Designing a minibinder against the mobilisation protein MobC

The target was MobC, a mobilisation protein from Bacillota; the sequence used may represent only one domain.

Target sequence: MENRTEKITFRVTPSELKIIENKAKESNIKVSEYVRQSSLGKDIIVIRDLEELVKEVNAIGRNLNQLAILCHQGKITCLKLDYVENKLDKVWQSLNLLVIKTKRKRN

The site was a largely helical surface, addressed by a 74-residue minibinder with two helices joined by a loop.

Starting binder sequence: QPDADDDDDYDSRLSREDAEATYESLLRILRRNGDNPAISAILLALLEITEFWMELADEVEEERRRRRRRRRRR

Predicted complex (target, then binder):
């Protein structure tokens, strides 16, 4: 087991410090141990082009809604529409979970 | 005649061409996120949905053609 011989130093805002202190206290550990465990135990999730992805998912949703309207008017075929709408719902669920897990600092 | 023609322009992204553009956009995003399995799975699902949309795009275009024919017969 390696000895802890290295030190990391960084600055935080007063509000960031309070949040970090509260989280360490909730876990009943030192702030330094909280930060160390959090950093070692977590991957930073990088979602490239998230804004573009969200725009595309929203546009697809609007398009499927319009297709559903045309289907219910008898103007186009309804085959697979329920399946596709359910799949889009699962996409939204997965995306929302990833966005929540992609921690953004609270203001 | 503002009512019937404007339906063809309602959120004008239902054509096969629009679906193909969306498909290409999703591929670009997938390539930039290929190292993230969770995002890749989302994008593959979106690509499948867009392929379904492409299958219906011809029916949407035929519906637009039927509306134009009805207007010409007046």

Target residues L53, V57, I60, L64, L67, V84, L88, V91, L95 and L98 formed its hydrophobic middle. Charged R48, D49, E52 and E56 lay toward one end, and the target loop from K75 to K80 lay at the other. All structures and binding outcomes here are predictions, with no affinity measurements behind them. Every change was made in the binder, and each mutant was compared with the working design, the best found up to that point.

1. D11R with F52Y was predicted to strengthen binding. In the second helix, binder F52 had rested against target L64, K80, L81 and V84. Tyrosine retained K80 and V84 and added hydrogen bonds to the target backbone from L79 to L81. Position 11 made no lasting contact in either form, and the two contributions could not be separated. Both changes entered the working design.

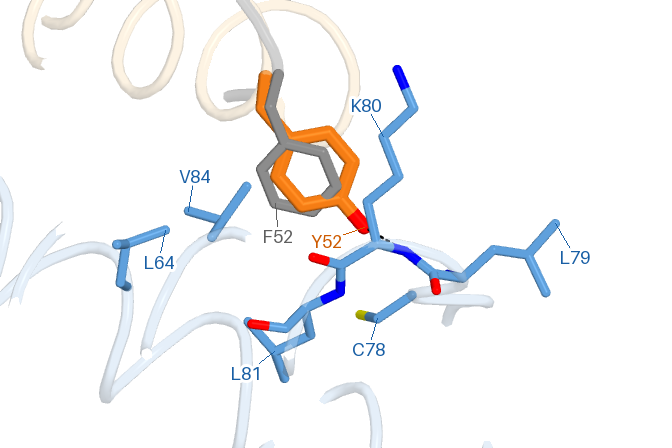
F52Y near target L64, L79, K80, L81 and V84, with the old side chain gray, the new one orange and target residues blue. Dashes in these pictures mark polar contacts in a single prediction; the text follows the consensus of the predictions, so the two can differ.

2. I49L with Y52W gave a predicted loss. Leucine met the same target residues as isoleucine: V84, K87 and L88. Tryptophan lay against target L64 and V84 but lacked the tyrosine's backbone hydrogen bonds, so either weaker loop contact or the altered branching at 49 could have mattered.

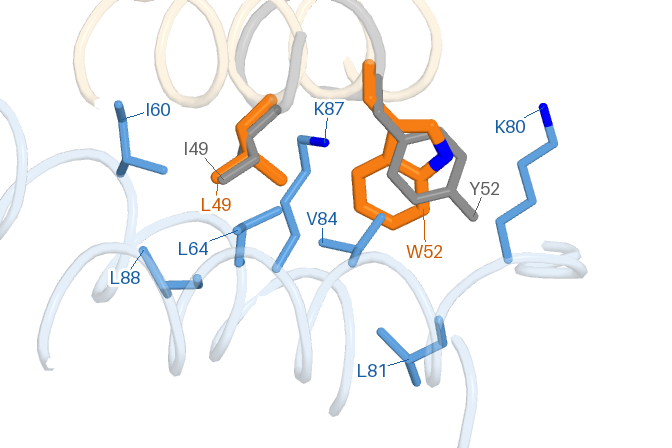
Y52W and I49L beside target L64, K80, V84, K87 and L88.

3. N33P and I49M brought a large predicted loss, and the complex could not be modelled reliably. In the binder's loop, N33 had hydrogen-bonded to the backbone of target R48. Proline cannot donate such a bond and restricts the backbone, while methionine is more flexible than isoleucine, but these remain only possible causes.

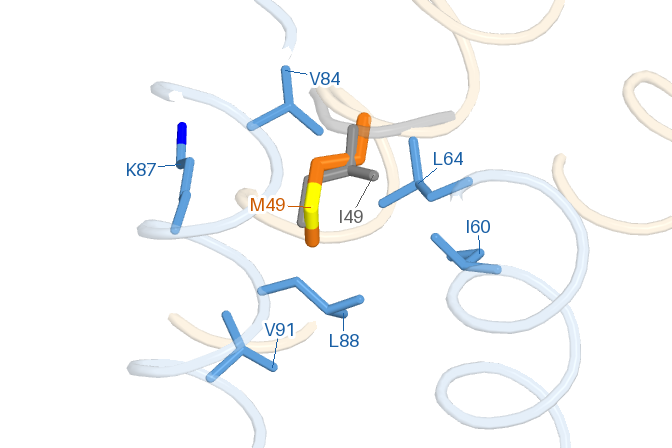
I49M among target I60, L64, V84, L88 and V91.

4. N33Q with L46I was predicted to weaken binding. The longer glutamine bonded to target D49 in place of the R48 backbone, and neighbouring binder R32 also lost its hold on R48. Isoleucine at 46 kept target V57 and V91 and added L53, making the disturbed loop the likelier explanation.

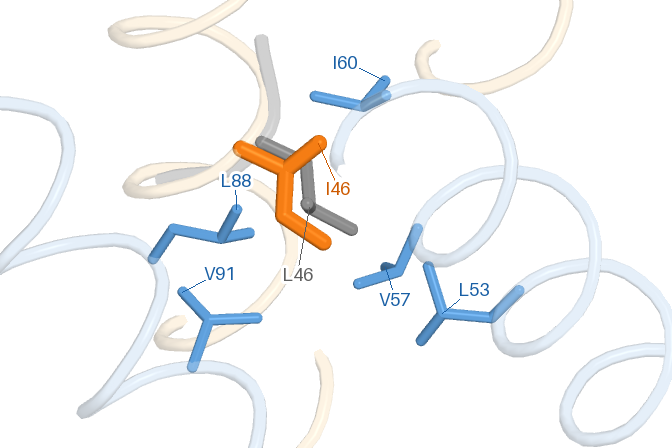
L46I facing target L53, V57 and V91.

5. Combining R28D, I49Y, E59F and E63R produced a large predicted loss. Aspartate at 28 gave up the salt bridge to target E52, and phenylalanine at 59 left target I76 and T77, although R63 bonded to the target's K75 backbone. Y49 extended to target I60, N63, L64 and L67, suggesting that a bulky ring might disturb the central fit despite touching more of the surface.

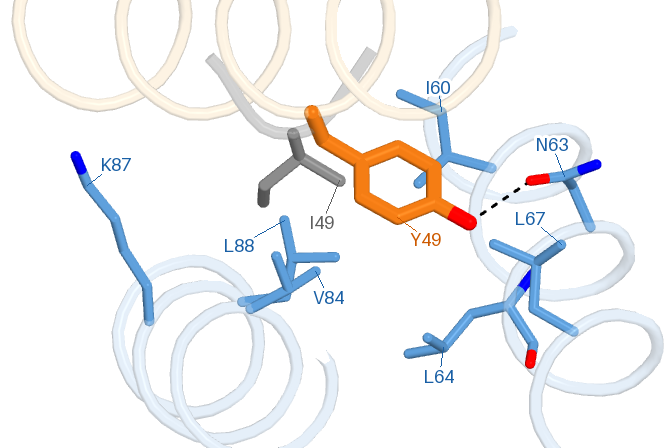
I49Y surrounded by target I60, N63, L64, L67, V84 and L88.

6. L14K with Y52F left predicted binding essentially unchanged. Lysine abandoned the leucine's contacts with target N63, Q66 and L67. Phenylalanine lost the backbone hydrogen bonds but still lay against target K80, L81 and V84. Neither L14 nor the tyrosine hydroxyl therefore seemed essential, which cautioned against crediting the first gain to that hydroxyl alone. The working design was retained.

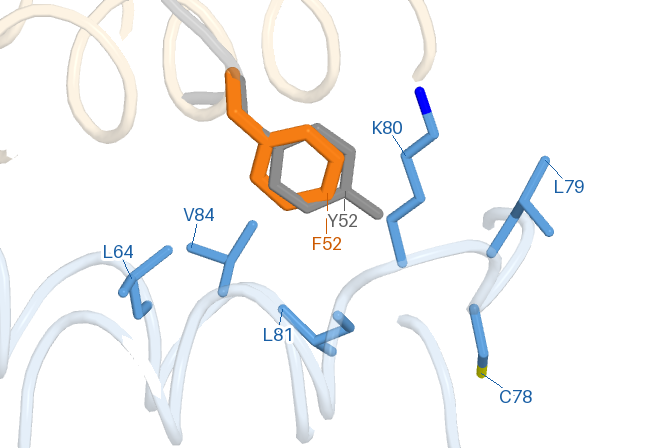
Y52F next to target L79, K80, L81 and V84.

7. For I39Y with E48D, the prediction was weaker binding. Tyrosine exchanged contact with target I47 for L50, L53 and L98 and bonded to the nearby backbone, but binder D35 lost its salt bridge to target R48. The shorter D48 of the binder kept its pairing with target K87 while losing a hydrogen bond to Y83. The new contacts apparently did not repay those displaced.

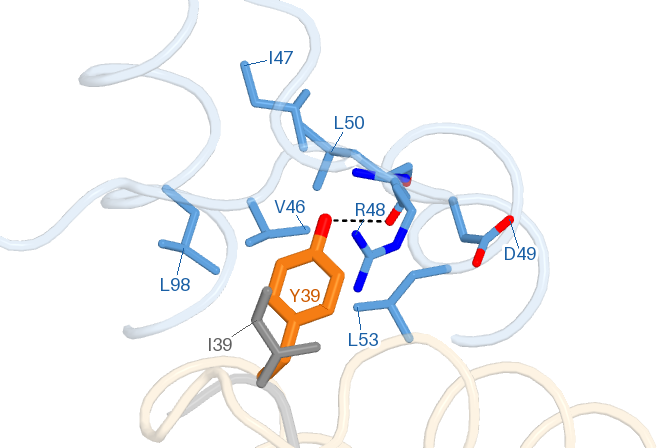
I39Y near target I47, R48, L50, L53 and L98.

8. I29R, N33F, W53S and R67D together were predicted to weaken binding. R29 formed salt bridges with target E52 and E56 but gave up contact with hydrophobic L53, while F33 left target R48 for D43, I45 and D49. Serine only grazed the patch around target N63 and L67 that tryptophan had covered. D67 removed a like-charge approach to target K75, but any relief was seemingly outweighed by poorer packing.

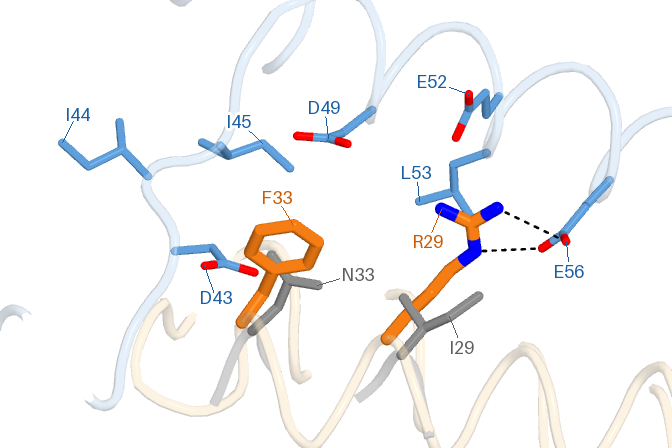
I29R and N33F with target D43, I45, D49, E52, L53 and E56, the old binder overlaid on the new pose.

9. N33T, D35F, A38L and E59F led to a large predicted loss. Both changed loop residues let go of target R48, with T33 losing the backbone hydrogen bond and F35 the salt bridge. L38 still met target L98, but F59 merely brushed target T77. Removing polar attachments at both ends of the site plausibly explained the result.

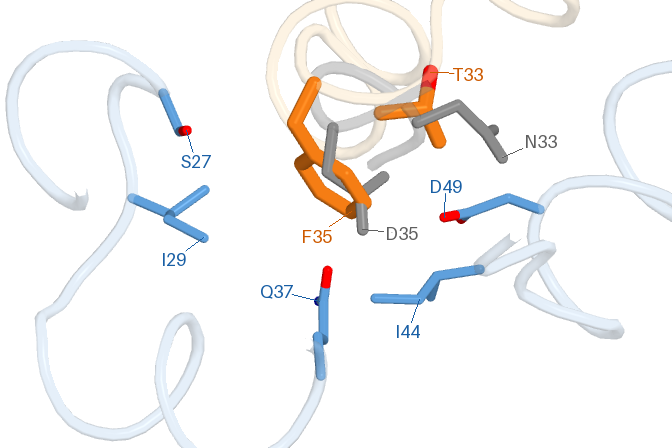
N33T and D35F near target I44 and D49, the old binder overlaid on the new pose.

10. R13Q, R32Y, A38L and E59T were predicted to weaken binding greatly. Q13 escaped a like-charge approach to target R62 and bonded to Q66, and L38 kept target L98. However, Y32 lost the arginine's backbone bond to target R48 and salt bridge to D49, while T59 detached from target I76 and T77. Again, loosening at both ends was a plausible cause.

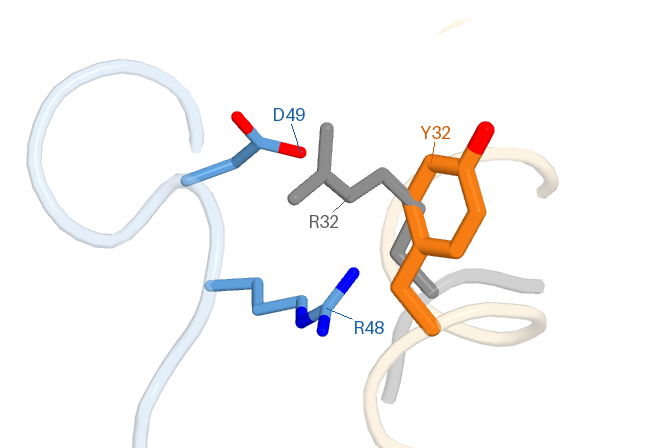
R32Y beside target R48 and D49.

11. With S25K, I42L, Y52W and R67Q, predicted binding stayed about level. K25 traded hydrogen bonds to target E52 and E56 for a salt bridge with E56, L42 remained against target L95, and Q67 removed the like charge near target K75. This time W52 bonded to the target's L79 backbone while covering L64, L67, L81 and V84. Tryptophan could thus apparently be accommodated, but these changes were not carried forward.

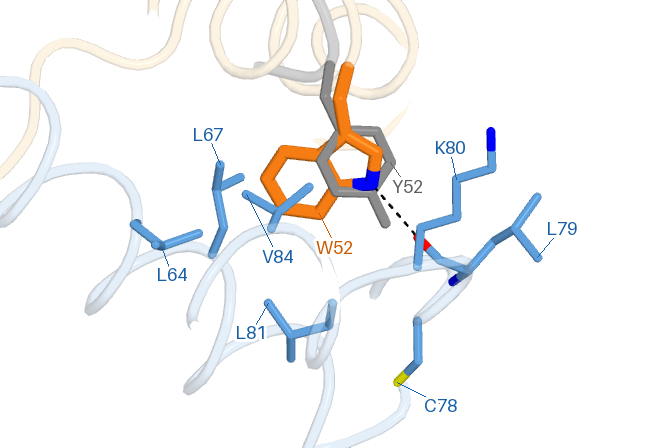
Y52W among target L64, L67, L79, L81 and V84.

12. I29V with I42V resulted in a predicted loss. Each change removed a single carbon. Binder I29 had leaned on target D49, E52 and L53, and binder I42 on target S94 and L95, whereas both valines made only glancing contacts. At least one of these positions probably needed the longer reach.

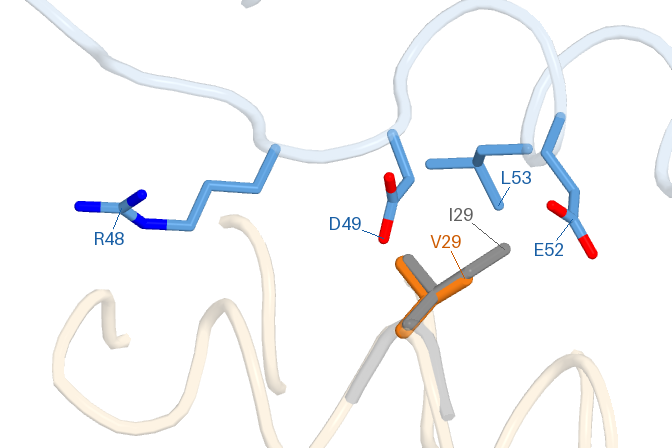
I29V facing target R48, D49, E52 and L53.

13. R13E and I49F gave a large predicted loss. E13 lay against target Q66 and removed the like charge near R62. F49, much like the earlier tyrosine, left target K87 and spread toward I60, L64 and L67, while binder E48 lost its bond to target Y83. The resemblance suggested that aromatic bulk fitted poorly here, though neither ring was tested alone.

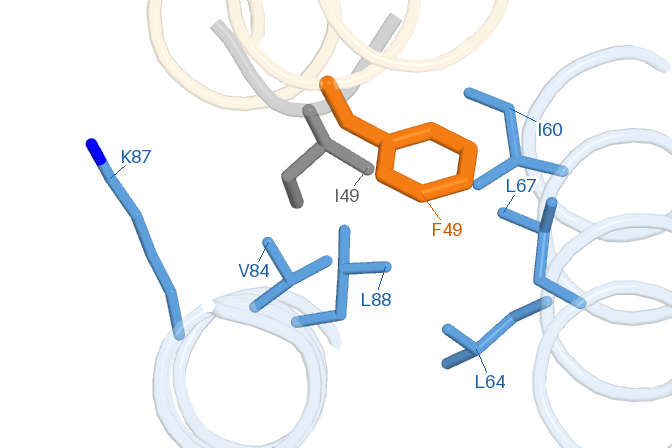
I49F within reach of target I60, L64, L67, V84 and L88.

14. T22Y, A38W, I42Y and I49N were predicted to weaken binding sharply, and no dependable binding arrangement emerged. Large rings replaced smaller residues that had faced target E56, I60, L95 and L98, and a polar amide replaced the isoleucine beside target V84 and L88. Crowding and lost hydrophobic contact were both possible.

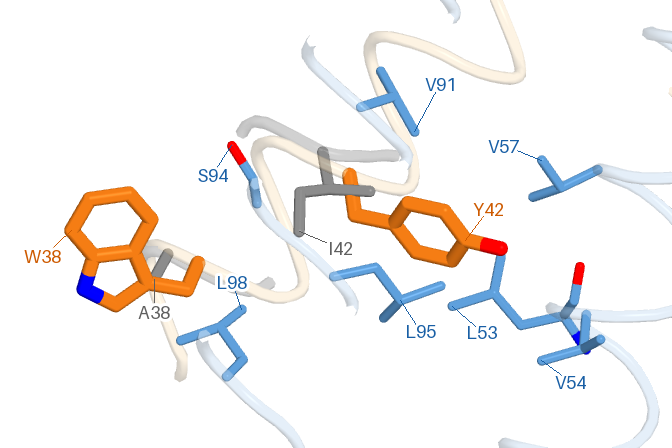
I42Y and A38W near target V91, S94, L95 and L98, the mutant overlaid on the earlier design's pose.

15. R32V, I42V, I49R and E55D produced a large predicted loss, with the binder's placement left uncertain. Valine could not reproduce the salt bridge from binder R32 to target D49, and position 42 was shortened; binder E55 had only skimmed target K80. Arginine at 49 may have been particularly costly, introducing a positive charge beside target V84, L88 and the already positive K87.

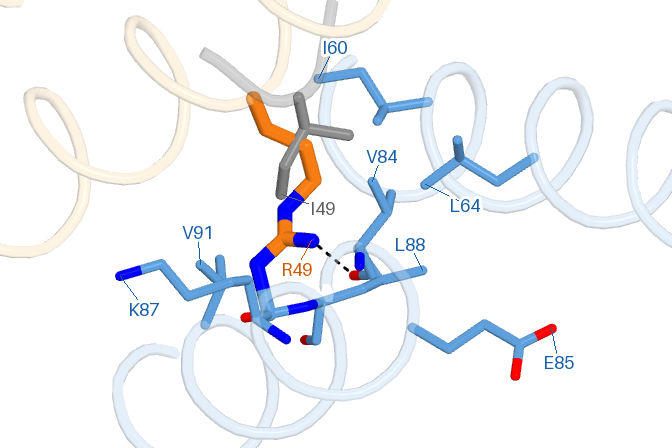
I49R beside target L64, V84, K87 and L88.

16. R32S, E48V, Y52F and E55G made little difference to predicted binding and were not kept. Serine preserved the backbone bond to target R48 and replaced the salt bridge to D49 with a hydrogen bond. Binder V48 gave up the pairing with target K87, G55 made no contact, and F52 retained hydrophobic packing around target V84. Neither salt bridge appeared indispensable in this combination.

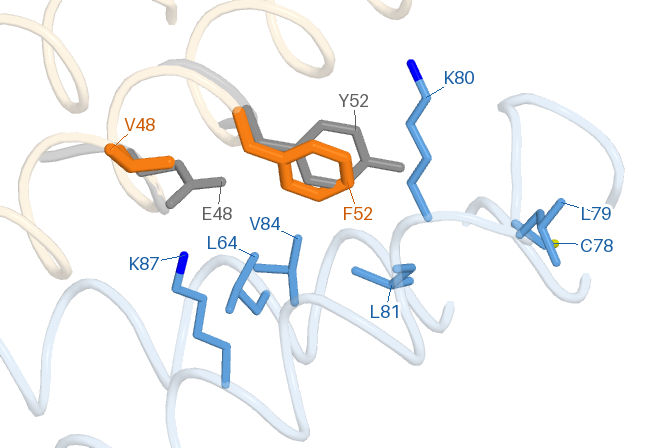
Y52F and E48V with target L64, K80, L81, V84 and K87.

17. D8M, S12A, W53L and E62R together were predicted to strengthen binding. Binder L53 kept the tryptophan's contacts with target I60, N63 and L67 and added L64. In the first helix, M8 and R11 now met target L70, A12 grazed it, and S15 bonded to target N63 as binder L14 withdrew; binder R62 made no lasting contact. The smaller leucine may have let this helix settle against L70, although no change was isolated. All four entered the working design.

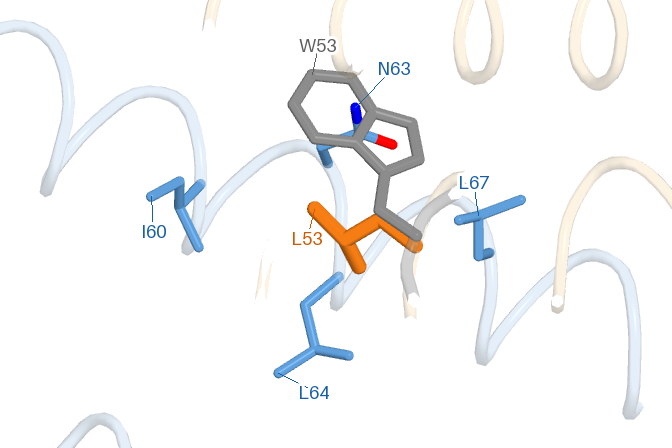
W53L against target I60, N63, L64 and L67.

18. A12E with E48D was predicted to weaken binding. Binder D48 kept the salt bridge to target K87, but E12 found no partner, and binder M8 and R11 both left target L70. A charged side chain beside that leucine plausibly dislodged the start of the first helix.

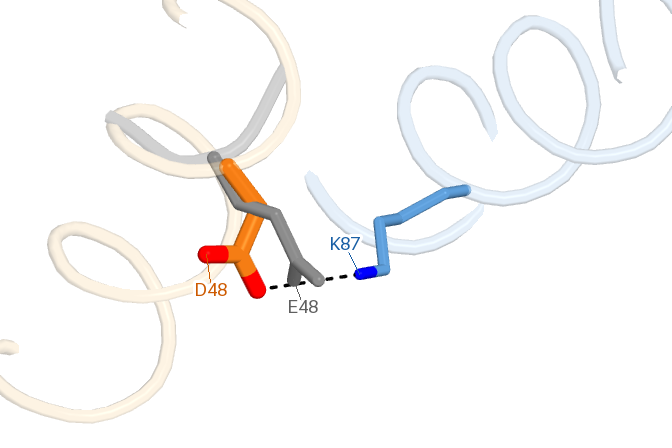
E48D opposite target K87.

19. S15N, Y52E, L53F and E63K ended in a predicted loss. Binder E52 paired with target K87 but abandoned L64, K80, V84 and the L79 backbone. Binder F53 lost target I60, while N15 still bonded to target N63 but left L67. Binder K63 gained a bond to the target's T77 backbone, yet the new polar contacts apparently could not replace the lost hydrophobic packing.

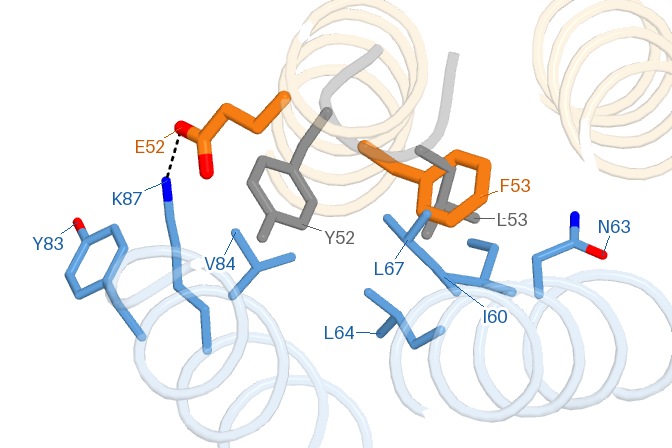
Y52E and L53F near target I60, N63, L64, L67, V84 and K87.

The best design overall was mutant 17, carrying D8M, D11R, S12A, F52Y, W53L and E62R. It showed a large predicted gain over the starting binder and a confidently modelled interface.

Final binder sequence: QPDADDDMDYRARLSREDAEATYESLLRILRRNGDNPAISAILLALLEITEYLMELADEVERERRRRRRRRRRR

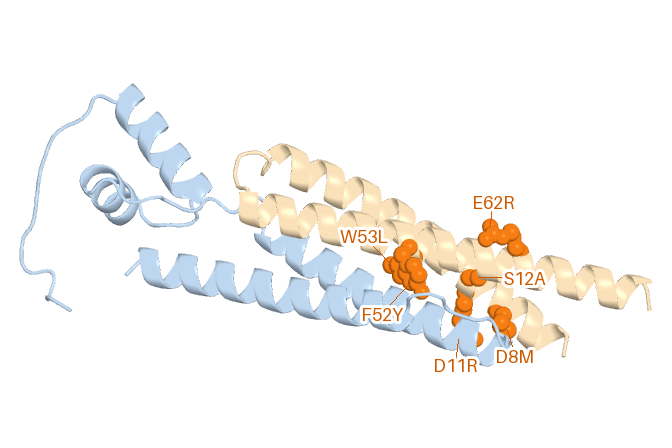
The final complex, with the target pale blue, the binder pale orange and side chains that differ from the start as orange spheres.

Because changes always came in groups, individual preferences remain inferences. Across the target's hydrophobic middle, the predictions favored aliphatic side chains of sufficient reach at binder positions 29, 39, 42, 46, 49 and 53. Every mutant that replaced I49 had weaker predicted binding, as did those with valine at 29 or 42. Binder position 52 suited an aromatic ring against target V84, with tyrosine retained and phenylalanine or tryptophan tolerated in some combinations. Near target L70, the favored arrangement was M8, R11 and a small, uncharged residue at 12.

At the edges, the predictions favored keeping N33, D35 and a hydrogen-bonding residue at 32 around target R48 and D49, with binder R28 opposite target E52. Binder E59 was also best left alone, although it made no notable contact in the final model. The changes to avoid were bulky or polar groups at 49, an acid at 52, and hydrophobic replacements in the binder's loop, even where they offered new contacts.